# Tuning a minibinder against an NTF2 family protein

The starting design was a 68-residue minibinder that met its target with a short strand and two helices. The target is a nuclear transport factor 2 (NTF2) family protein from a Planococcus species, and the sequence used may be just one domain of it. Every structure and binding effect here came from a computational model, and none was measured.

Target sequence: MAIMKTRDFFEQVNQAFLDNDTSFIKENVTEDVVWTMAGEGVIRGKTAFVEFMEKMGMGDDRDGTLTIDNIITEGPQTAVIGKMTGTMEGTMKTYLYCDIYLLDEQQNGKIKELTSFVTEMKE

Starting binder: PNLQLEITDENAGNWDEVVIAFFDRYFELAGISSDVDENEELYEEVAGLFGPFLQMFFRHYLKVKRAQ

Co-folded model of the target and the binder:
Amino acid sequence: MAIMKTRDFFEQVNQAFLDNDTSFIKENVTEDVVWTMAGEGVIRGKTAFVEFMEKMGMGDDRDGTLTIDNIITEGPQTAVIGKMTGTMEGTMKTYLYCDIYLLDEQQNGKIKELTSFVTEMKE
Amino acid sequence: PNLQLEITDENAGNWDEVVIAFFDRYFELAGISSDVDENEELYEEVAGLFGPFLQMFFRHYLKVKRAQ
């Protein structure tokens, strides 16, 4: 059996994003991780990933949420689908997201790639 | 344009420079002056068309530019 991650793991990853838990991220991504922000930009490498969380993370937003509506797994890839809320410049915004994880079985299932699709829900 | 914001382990300690270079280039290619204070309303209007990640980086860009 390939190394599998459970729903609990992806809930932990989401909580790490909310809390800016860089220690959890450091332990669970590969050194050469790539975070693609589809249509917007890319972050390459663990150090860059961690620095982004430190500078741009949601950790100071007590009202932020990151919920999971569905999880679809095929092989080493998992799509985590849900909603994200947070305050940006004093305004609460809600987004739909799909985060697609590629896990590295050779590194005990650490995250090798993350591709994020995010769109704002507007009234 | 094939402009893409990219932050890597090699530039992580200097990504203020990366963010500045990206948005300065972006607005140059769009034909918009890089003087943020002169064009603030236009910059905000264009940034409203960005996705959420670029909006986060753009707010950082503005912060860095205004501190200069």

The binder's Leu5, Ile7 and Asp9 formed backbone hydrogen bonds with the target strand bearing Val42 and Arg44. On the binder's first helix, Trp15 lay against the target's Glu51, Lys55 and Met56. On its third helix, Phe53 rested among the target's Trp35, Met37, Glu40, Ser116 and Val118.

## Step 1: P52Y + M56I

Together, P52Y and M56I were predicted to improve binding. In the binder's third helix, Pro52 had touched the target's Tyr95 and Val118. Tyrosine kept those neighbors, reached Met84 and Met88, and hydrogen-bonded through its backbone to Glu40. Ile56, like the methionine it replaced, leaned on the target's Met56. Covering more nonpolar surface with a ring may have helped, but neither mutation was tested alone. Both were carried forward.

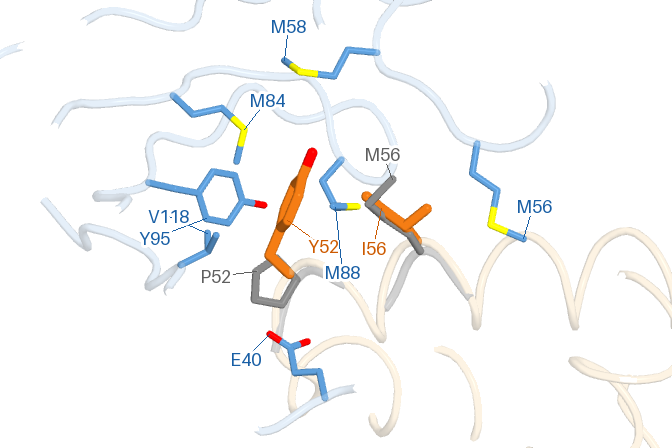
P52Y + M56I near the target's Glu40, Met56, Met84, Met88, Tyr95 and Val118, with old side chains gray, new ones orange and target residues blue. Here and below, any dashes link polar atoms that lie close in one sampled model; only those that persist from model to model count as bonds in the text.

## Step 2: L5Y + L54Y

With L5Y and L54Y, predicted affinity fell sharply. Binder Tyr5, just before the strand, kept leucine's backbone bond to the target's Val42, added one to Glu40, and pressed against Met37, Glu40 and Gly41. Tyr54, in the third helix, retained leucine's contacts with Glu40 and added a hydrogen bond to its backbone. Added contacts do not explain a loss, though two rings around Glu40 may have been awkward to accommodate. The pair was dropped.

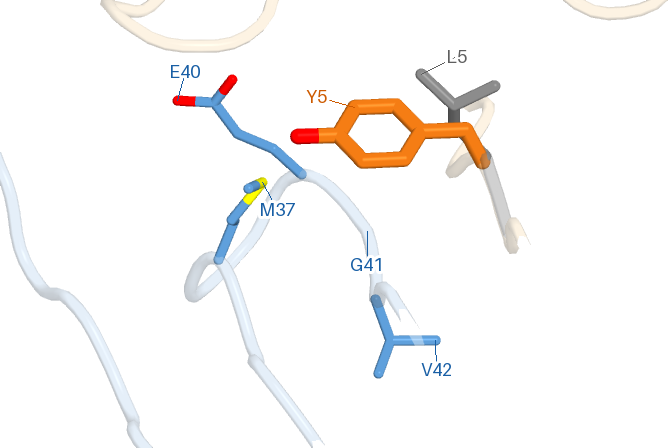
L5Y beside the target's Met37, Glu40, Gly41 and Val42.

## Step 3: H60Y

H60Y left predicted affinity about where it was. Late in the binder's third helix, histidine and tyrosine both rested against the target's Met56. The larger ring found no new partner, and His60 stayed.

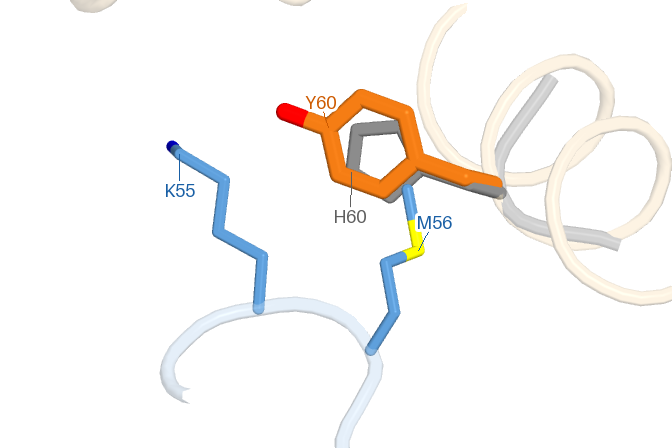
H60Y with the target's Lys55 and Met56.

## Step 4: F57V

Predicted binding hardly changed with F57V. The binder's Phe57, also in the third helix, had lain against the target's Phe52 and Met56, whereas valine only grazed them. Those nonpolar contacts apparently counted for little in the model. With no gain from the swap, Phe57 remained.

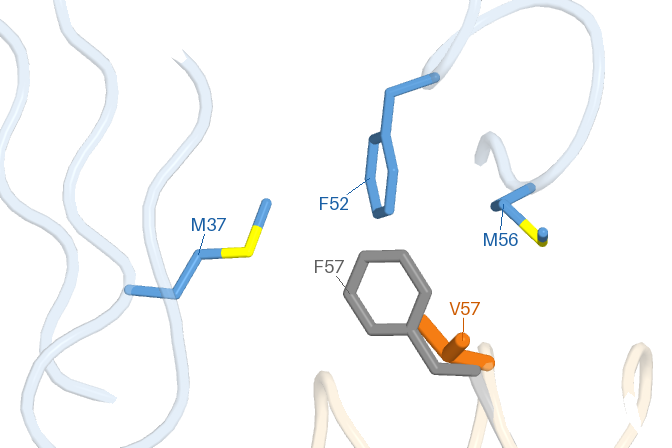
F57V facing the target's Met37, Phe52 and Met56.

## Step 5: I56K

I56K made no real difference to predicted affinity. Binder Lys56 preserved isoleucine's contact with the target's Met56 and hydrogen-bonded to that residue's backbone. Lysine's long hydrocarbon stem can stand in for a nonpolar side chain, which may be why the charge was tolerated. Ile56 was retained.

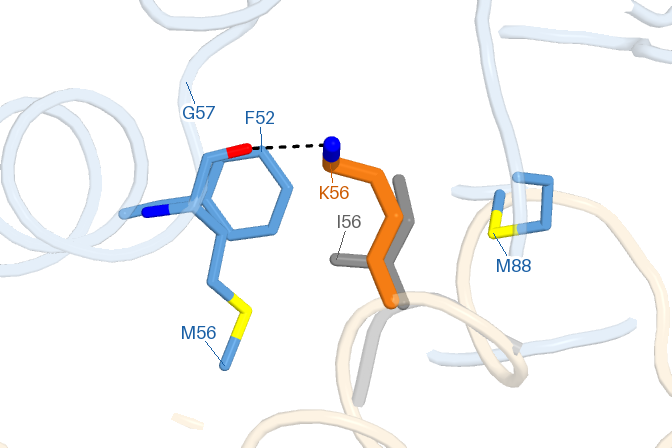
I56K near the target's Phe52, Met56, Gly57 and Met88.

## Step 6: L5Y + V19T

Combining L5Y with V19T was predicted to impair binding severely. Binder Tyr5 again added a backbone bond to the target's Glu40 and lay against Glu40 and Gly41. Position 19, in the binder's first helix, had no lasting hold on the target as valine or threonine. Tyrosine at position 5 was the common factor with step 2, making it the likely culprit, although it was never tried alone. Neither mutation was kept.

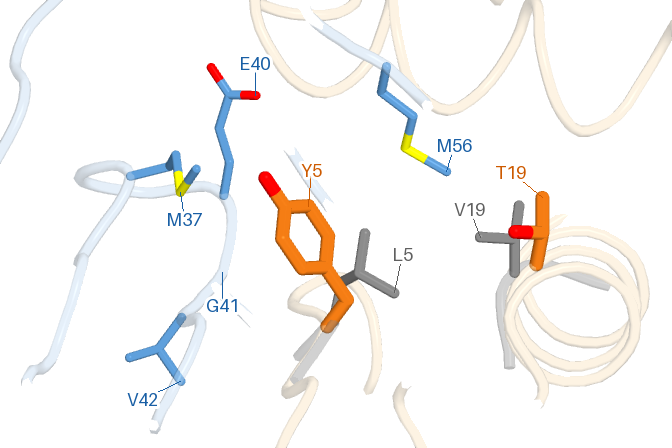
L5Y + V19T with the target's Met37, Glu40, Gly41, Val42 and Met56.

## Step 7: E6L + I56V

Predicted affinity fell with E6L and I56V. On the binder's strand, Glu6 had formed a salt bridge with the target's Arg44. Leucine touched Val42 and Arg44 but could offer the arginine no polar partner. Binder Val56 still met the target's Met56. The lost bridge is a plausible cause, though the smaller valine may have contributed, and the pair was set aside.

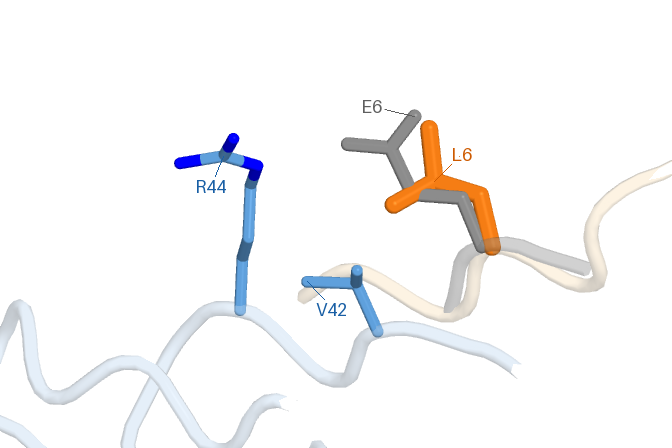
E6L next to the target's Val42 and Arg44.

## Step 8: L5E + D16E

L5E plus D16E was predicted to impair binding. Binder Glu5 lost leucine's backbone bond to the target's Val42, while the binder's Leu3 now paired with Glu40, suggesting that the N-terminal segment had shifted. In the first helix, Glu16 formed a salt bridge with the target's Lys55, which Asp16 was not holding in the best design so far. Elsewhere, binder Arg59 lost its bridge to the target's Glu89. The disturbed strand pairing may have outweighed the new bridge, and both mutations were discarded.

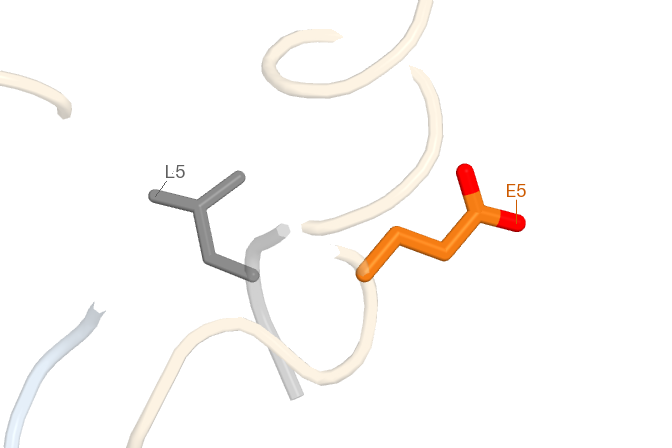
L5E, with the old binder laid onto the new pose and no target residue near enough to draw.

## Step 9: L54A

L54A lowered predicted affinity. Binder Ala54 still hydrogen-bonded through its backbone to the target's Glu40, but leucine's side-chain contact with that residue was gone. Because this mutation came alone, it suggests that covering Glu40, whose stem is nonpolar despite its charged tip, was useful. Leu54 stayed.

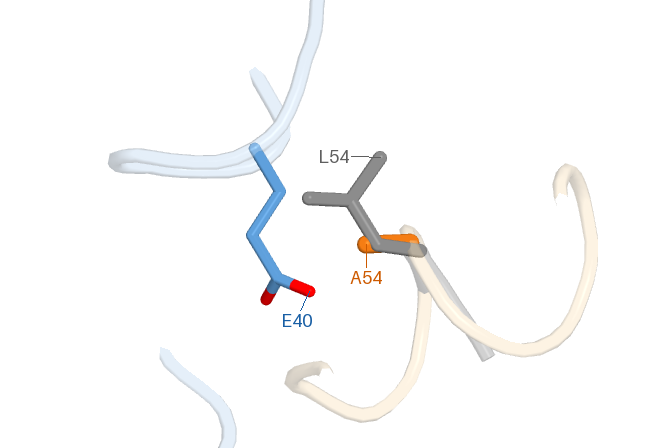
L54A beside the target's Glu40.

## Step 10: W15F

With W15F, predicted affinity rose. In the binder's first helix, Trp15 had lain against the target's Glu51, Phe52, Lys55 and Met56 and hydrogen-bonded to Glu51. Phenylalanine gave up the bond but kept all those neighbors, and the binder's Ile7 gained contacts with the target's Ile43 and Ala48. The smaller ring may have let strand and helix settle more closely onto the target. Phe15 joined the best design so far.

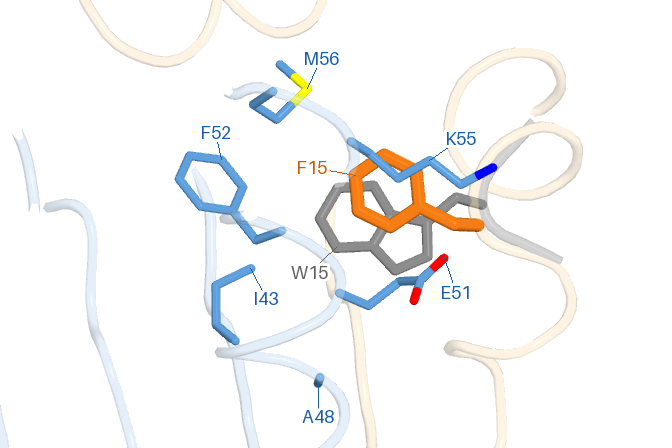
W15F with the target's Ile43, Ala48, Glu51, Phe52, Lys55 and Met56.

## Step 11: F53H

F53H had little effect on predicted binding. Binder His53 kept phenylalanine's contacts with the target's Met37, Glu40 and Val118, along with the backbone bond to Glu40. It lost Trp35 and Ser116 but made a further hydrogen bond to Glu40, and the binder's Ile7 slipped away from the target's Ile43. The polar gain may have offset the lost packing. Phe53 was kept.

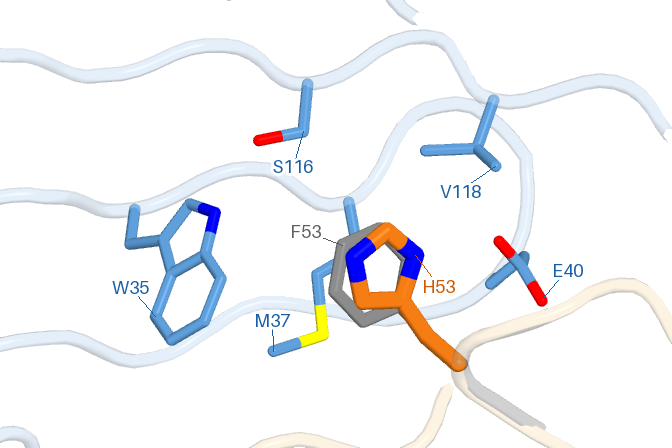
F53H among the target's Trp35, Met37, Glu40, Ser116 and Val118.

## Step 12: H60L

Predicted affinity held steady with H60L. The binder's His60 now touched both Lys55 and Met56 of the target, while leucine reached only Met56. A ring seemed unnecessary here, but leucine offered no advantage and was not adopted.

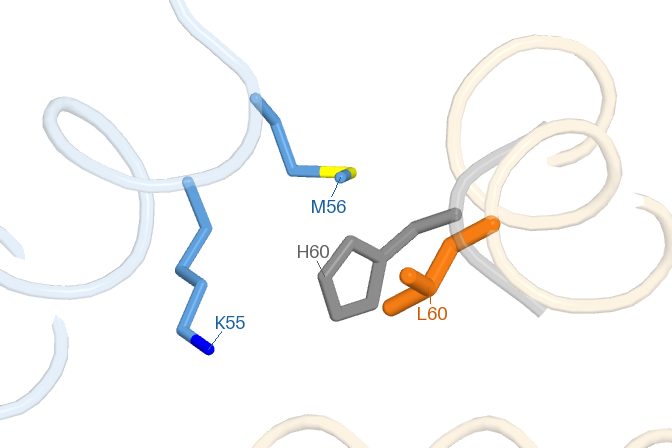
H60L alongside the target's Lys55 and Met56.

## Step 13: E6Q

E6Q was predicted to leave binding essentially unchanged. Binder Gln6 replaced the salt bridge to the target's Arg44 with a hydrogen bond. Read alongside step 7, this hints that a polar partner for the arginine mattered more than a full negative charge. Glu6 remained.

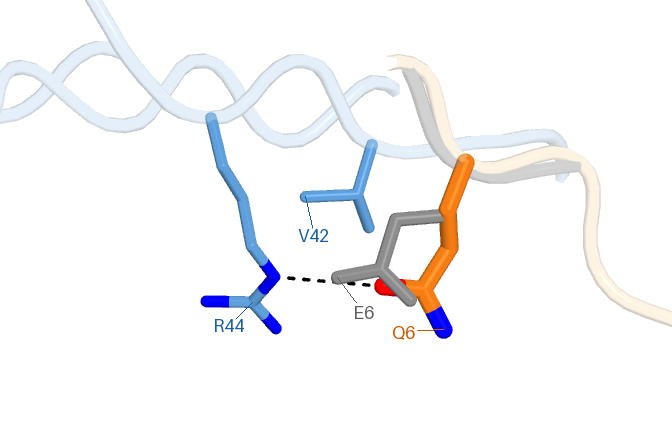
E6Q by the target's Val42 and Arg44.

## Step 14: A12V

A12V barely moved predicted affinity. In the loop before the binder's first helix, valine touched the target's Ala48 and Glu51, just as alanine had. Meanwhile, binder Ile7 lost touch with the target's Ala48, and binder Phe57 with Met37. The extra bulk appeared to fit without adding anything, so Ala12 stayed.

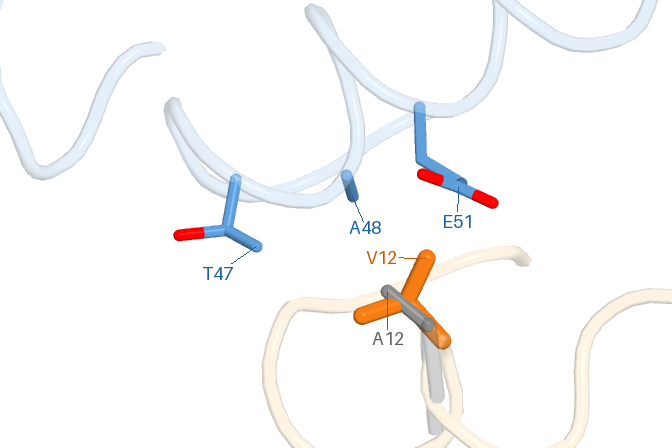
A12V against the target's Thr47, Ala48 and Glu51.

## Step 15: Y52P + I56M

Y52P and I56M, which reversed step 1, left predicted affinity about the same. Binder Pro52 kept the target's Tyr95 and Val118 but lost Met84 and the backbone bond to Glu40. The restored methionine still met the target's Met56. The contacts do not explain why the reversal cost so little, but the earlier benefit may have mattered less once Phe15 was present. Tyr52 and Ile56 were retained.

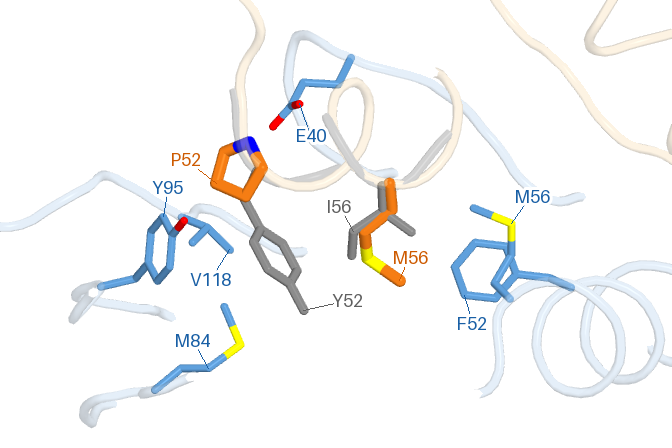
Y52P + I56M near the target's Glu40, Phe52, Met56, Met84, Tyr95 and Val118.

## Step 16: I7R

Predicted affinity dropped steeply with I7R. On the binder's strand, Arg7 kept the backbone bonds to the target's Val42 and Arg44, still touched Ile43, and gained a salt bridge with Glu51. However, it lost isoleucine's contact with Ala48, and binder Ala12 came away from the target's Ala48 and Glu51. A long, charged side chain probably disrupted a snug nonpolar fit that the bridge could not replace. Ile7 stayed.

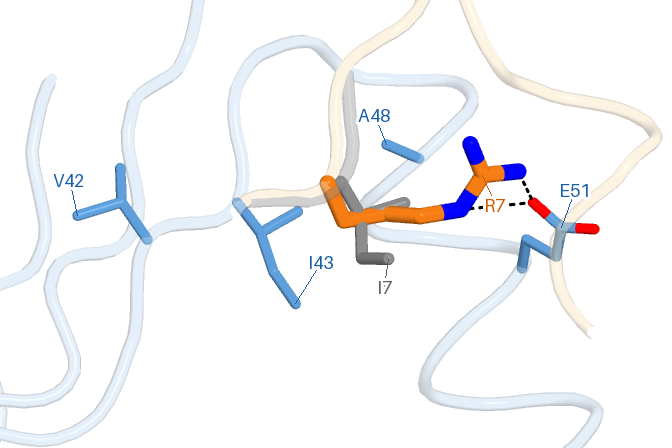
I7R with the target's Val42, Ile43, Ala48 and Glu51.

## Step 17: N39L

N39L was predicted to improve binding. Position 39, in the binder's second helix, made no consistent contact with the target as either asparagine or leucine. Elsewhere, though, binder Tyr43 came to rest against the target's Glu89, and binder Arg59 gained contact with Met88 and a salt bridge to Asp60. The effect was presumably indirect: leucine favors helices more than asparagine does and may have steadied this part of the binder. It was carried forward.

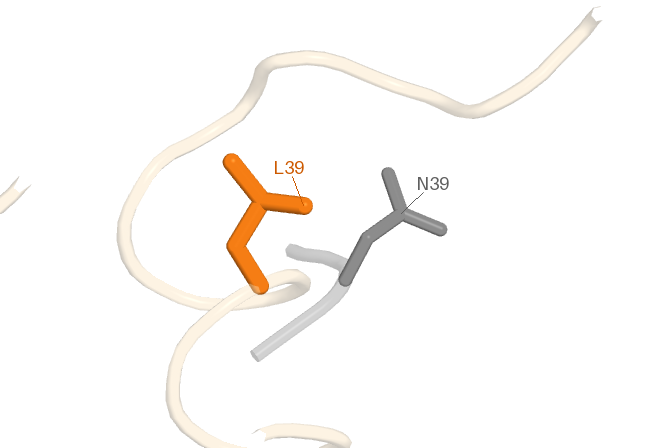
N39L, with the old binder superimposed on the new pose and no target residue close enough to show.

## Step 18: A12I

With A12I, predicted binding stayed roughly level. Binder Ile12 kept the target's Ala48 and Glu51 and traded Thr47 for Lys55. Binder Arg59 gained packing against the target's Glu89, but Ile7 lost Ala48, Phe15 lost Glu51, and Asp16 lost its salt bridge to Lys55. As with valine, the larger side chain seemed to redistribute contacts without net benefit, and Ala12 was kept.

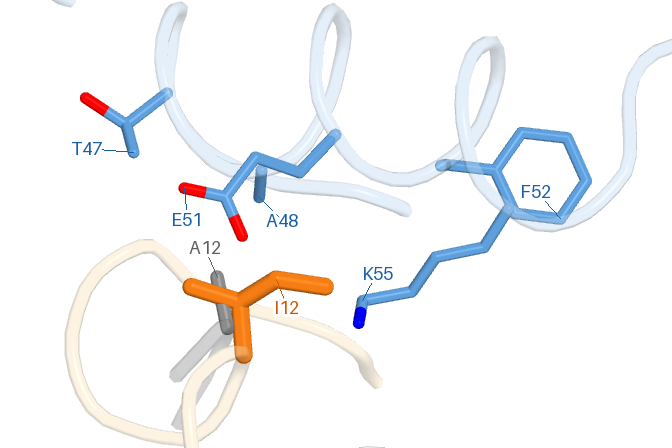
A12I near the target's Thr47, Ala48, Glu51, Phe52 and Lys55.

## Step 19: F53H + H60Y

Pairing F53H with H60Y produced no clear change in predicted affinity. Binder His53 again exchanged contacts with the target's Trp35 and Ser116 for an extra hydrogen bond to Glu40. Binder Tyr60 touched the target's Lys55 and Met56, as histidine had. Each had been neutral alone, and the pair was not taken up.

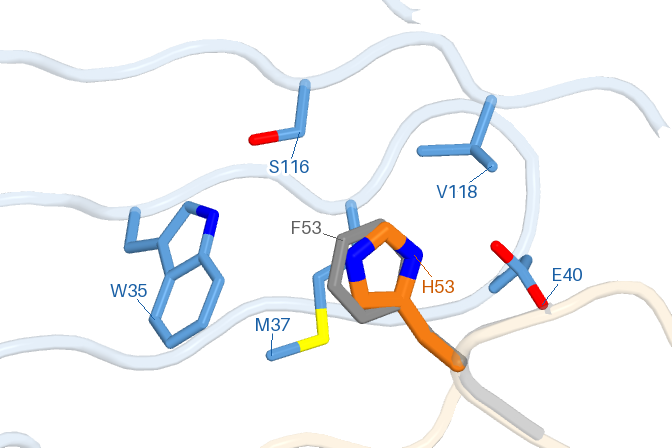
F53H surrounded by the target's Trp35, Met37, Glu40, Ser116 and Val118.

## The final design

The best design overall came from step 17 and carried W15F + N39L + P52Y + M56I. Its predicted binding was far better than that of the starting design, and its interface was modelled with confidence.

Final binder: PNLQLEITDENAGNFDEVVIAFFDRYFELAGISSDVDELEELYEEVAGLFGYFLQIFFRHYLKVKRAQ

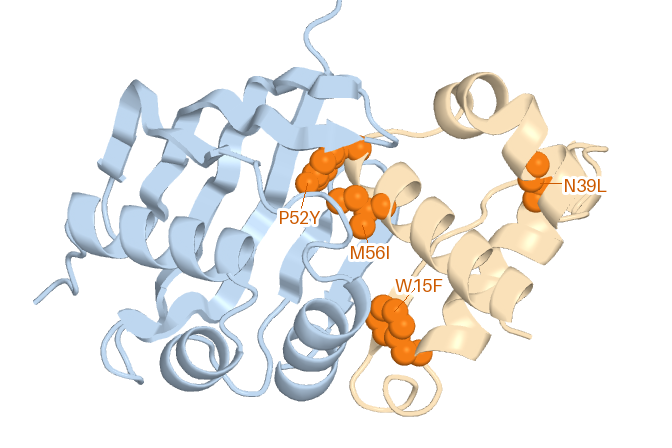
The final complex, with the target pale blue, the binder pale orange and side chains that differ from the start as orange spheres.

## What this target wants

The predictions favor a binder whose positions 5, 7 and 9 pair backbone to backbone with the target's Val42 and Arg44. Binder position 7 did best with nonpolar isoleucine against the target's Ile43 and Ala48, and position 6 with a polar partner for Arg44, either glutamate or glutamine. Leucine is the safest choice at position 5, since every variant with tyrosine or glutamate there fared worse, albeit always alongside another mutation.

On the helices, the predictions favor phenylalanine over tryptophan at binder position 15, facing the target's Glu51, Phe52, Lys55 and Met56. They also favor a ring at position 53, either phenylalanine or histidine, near the target's Met37 and Val118, and leucine at 54 to cover Glu40. Away from the interface, leucine at 39 appeared to help indirectly. Tyrosine at 52 covered more of the target than proline, but its benefit was uncertain, and positions 12, 56, 57 and 60 tolerated some variety.

The changes to avoid are arginine at binder position 7, trimming Leu54 to alanine, and probably tyrosine at position 5. An added salt bridge or hydrogen bond was no guarantee of better predicted binding, particularly when the existing strand pairing or nonpolar fit was disturbed.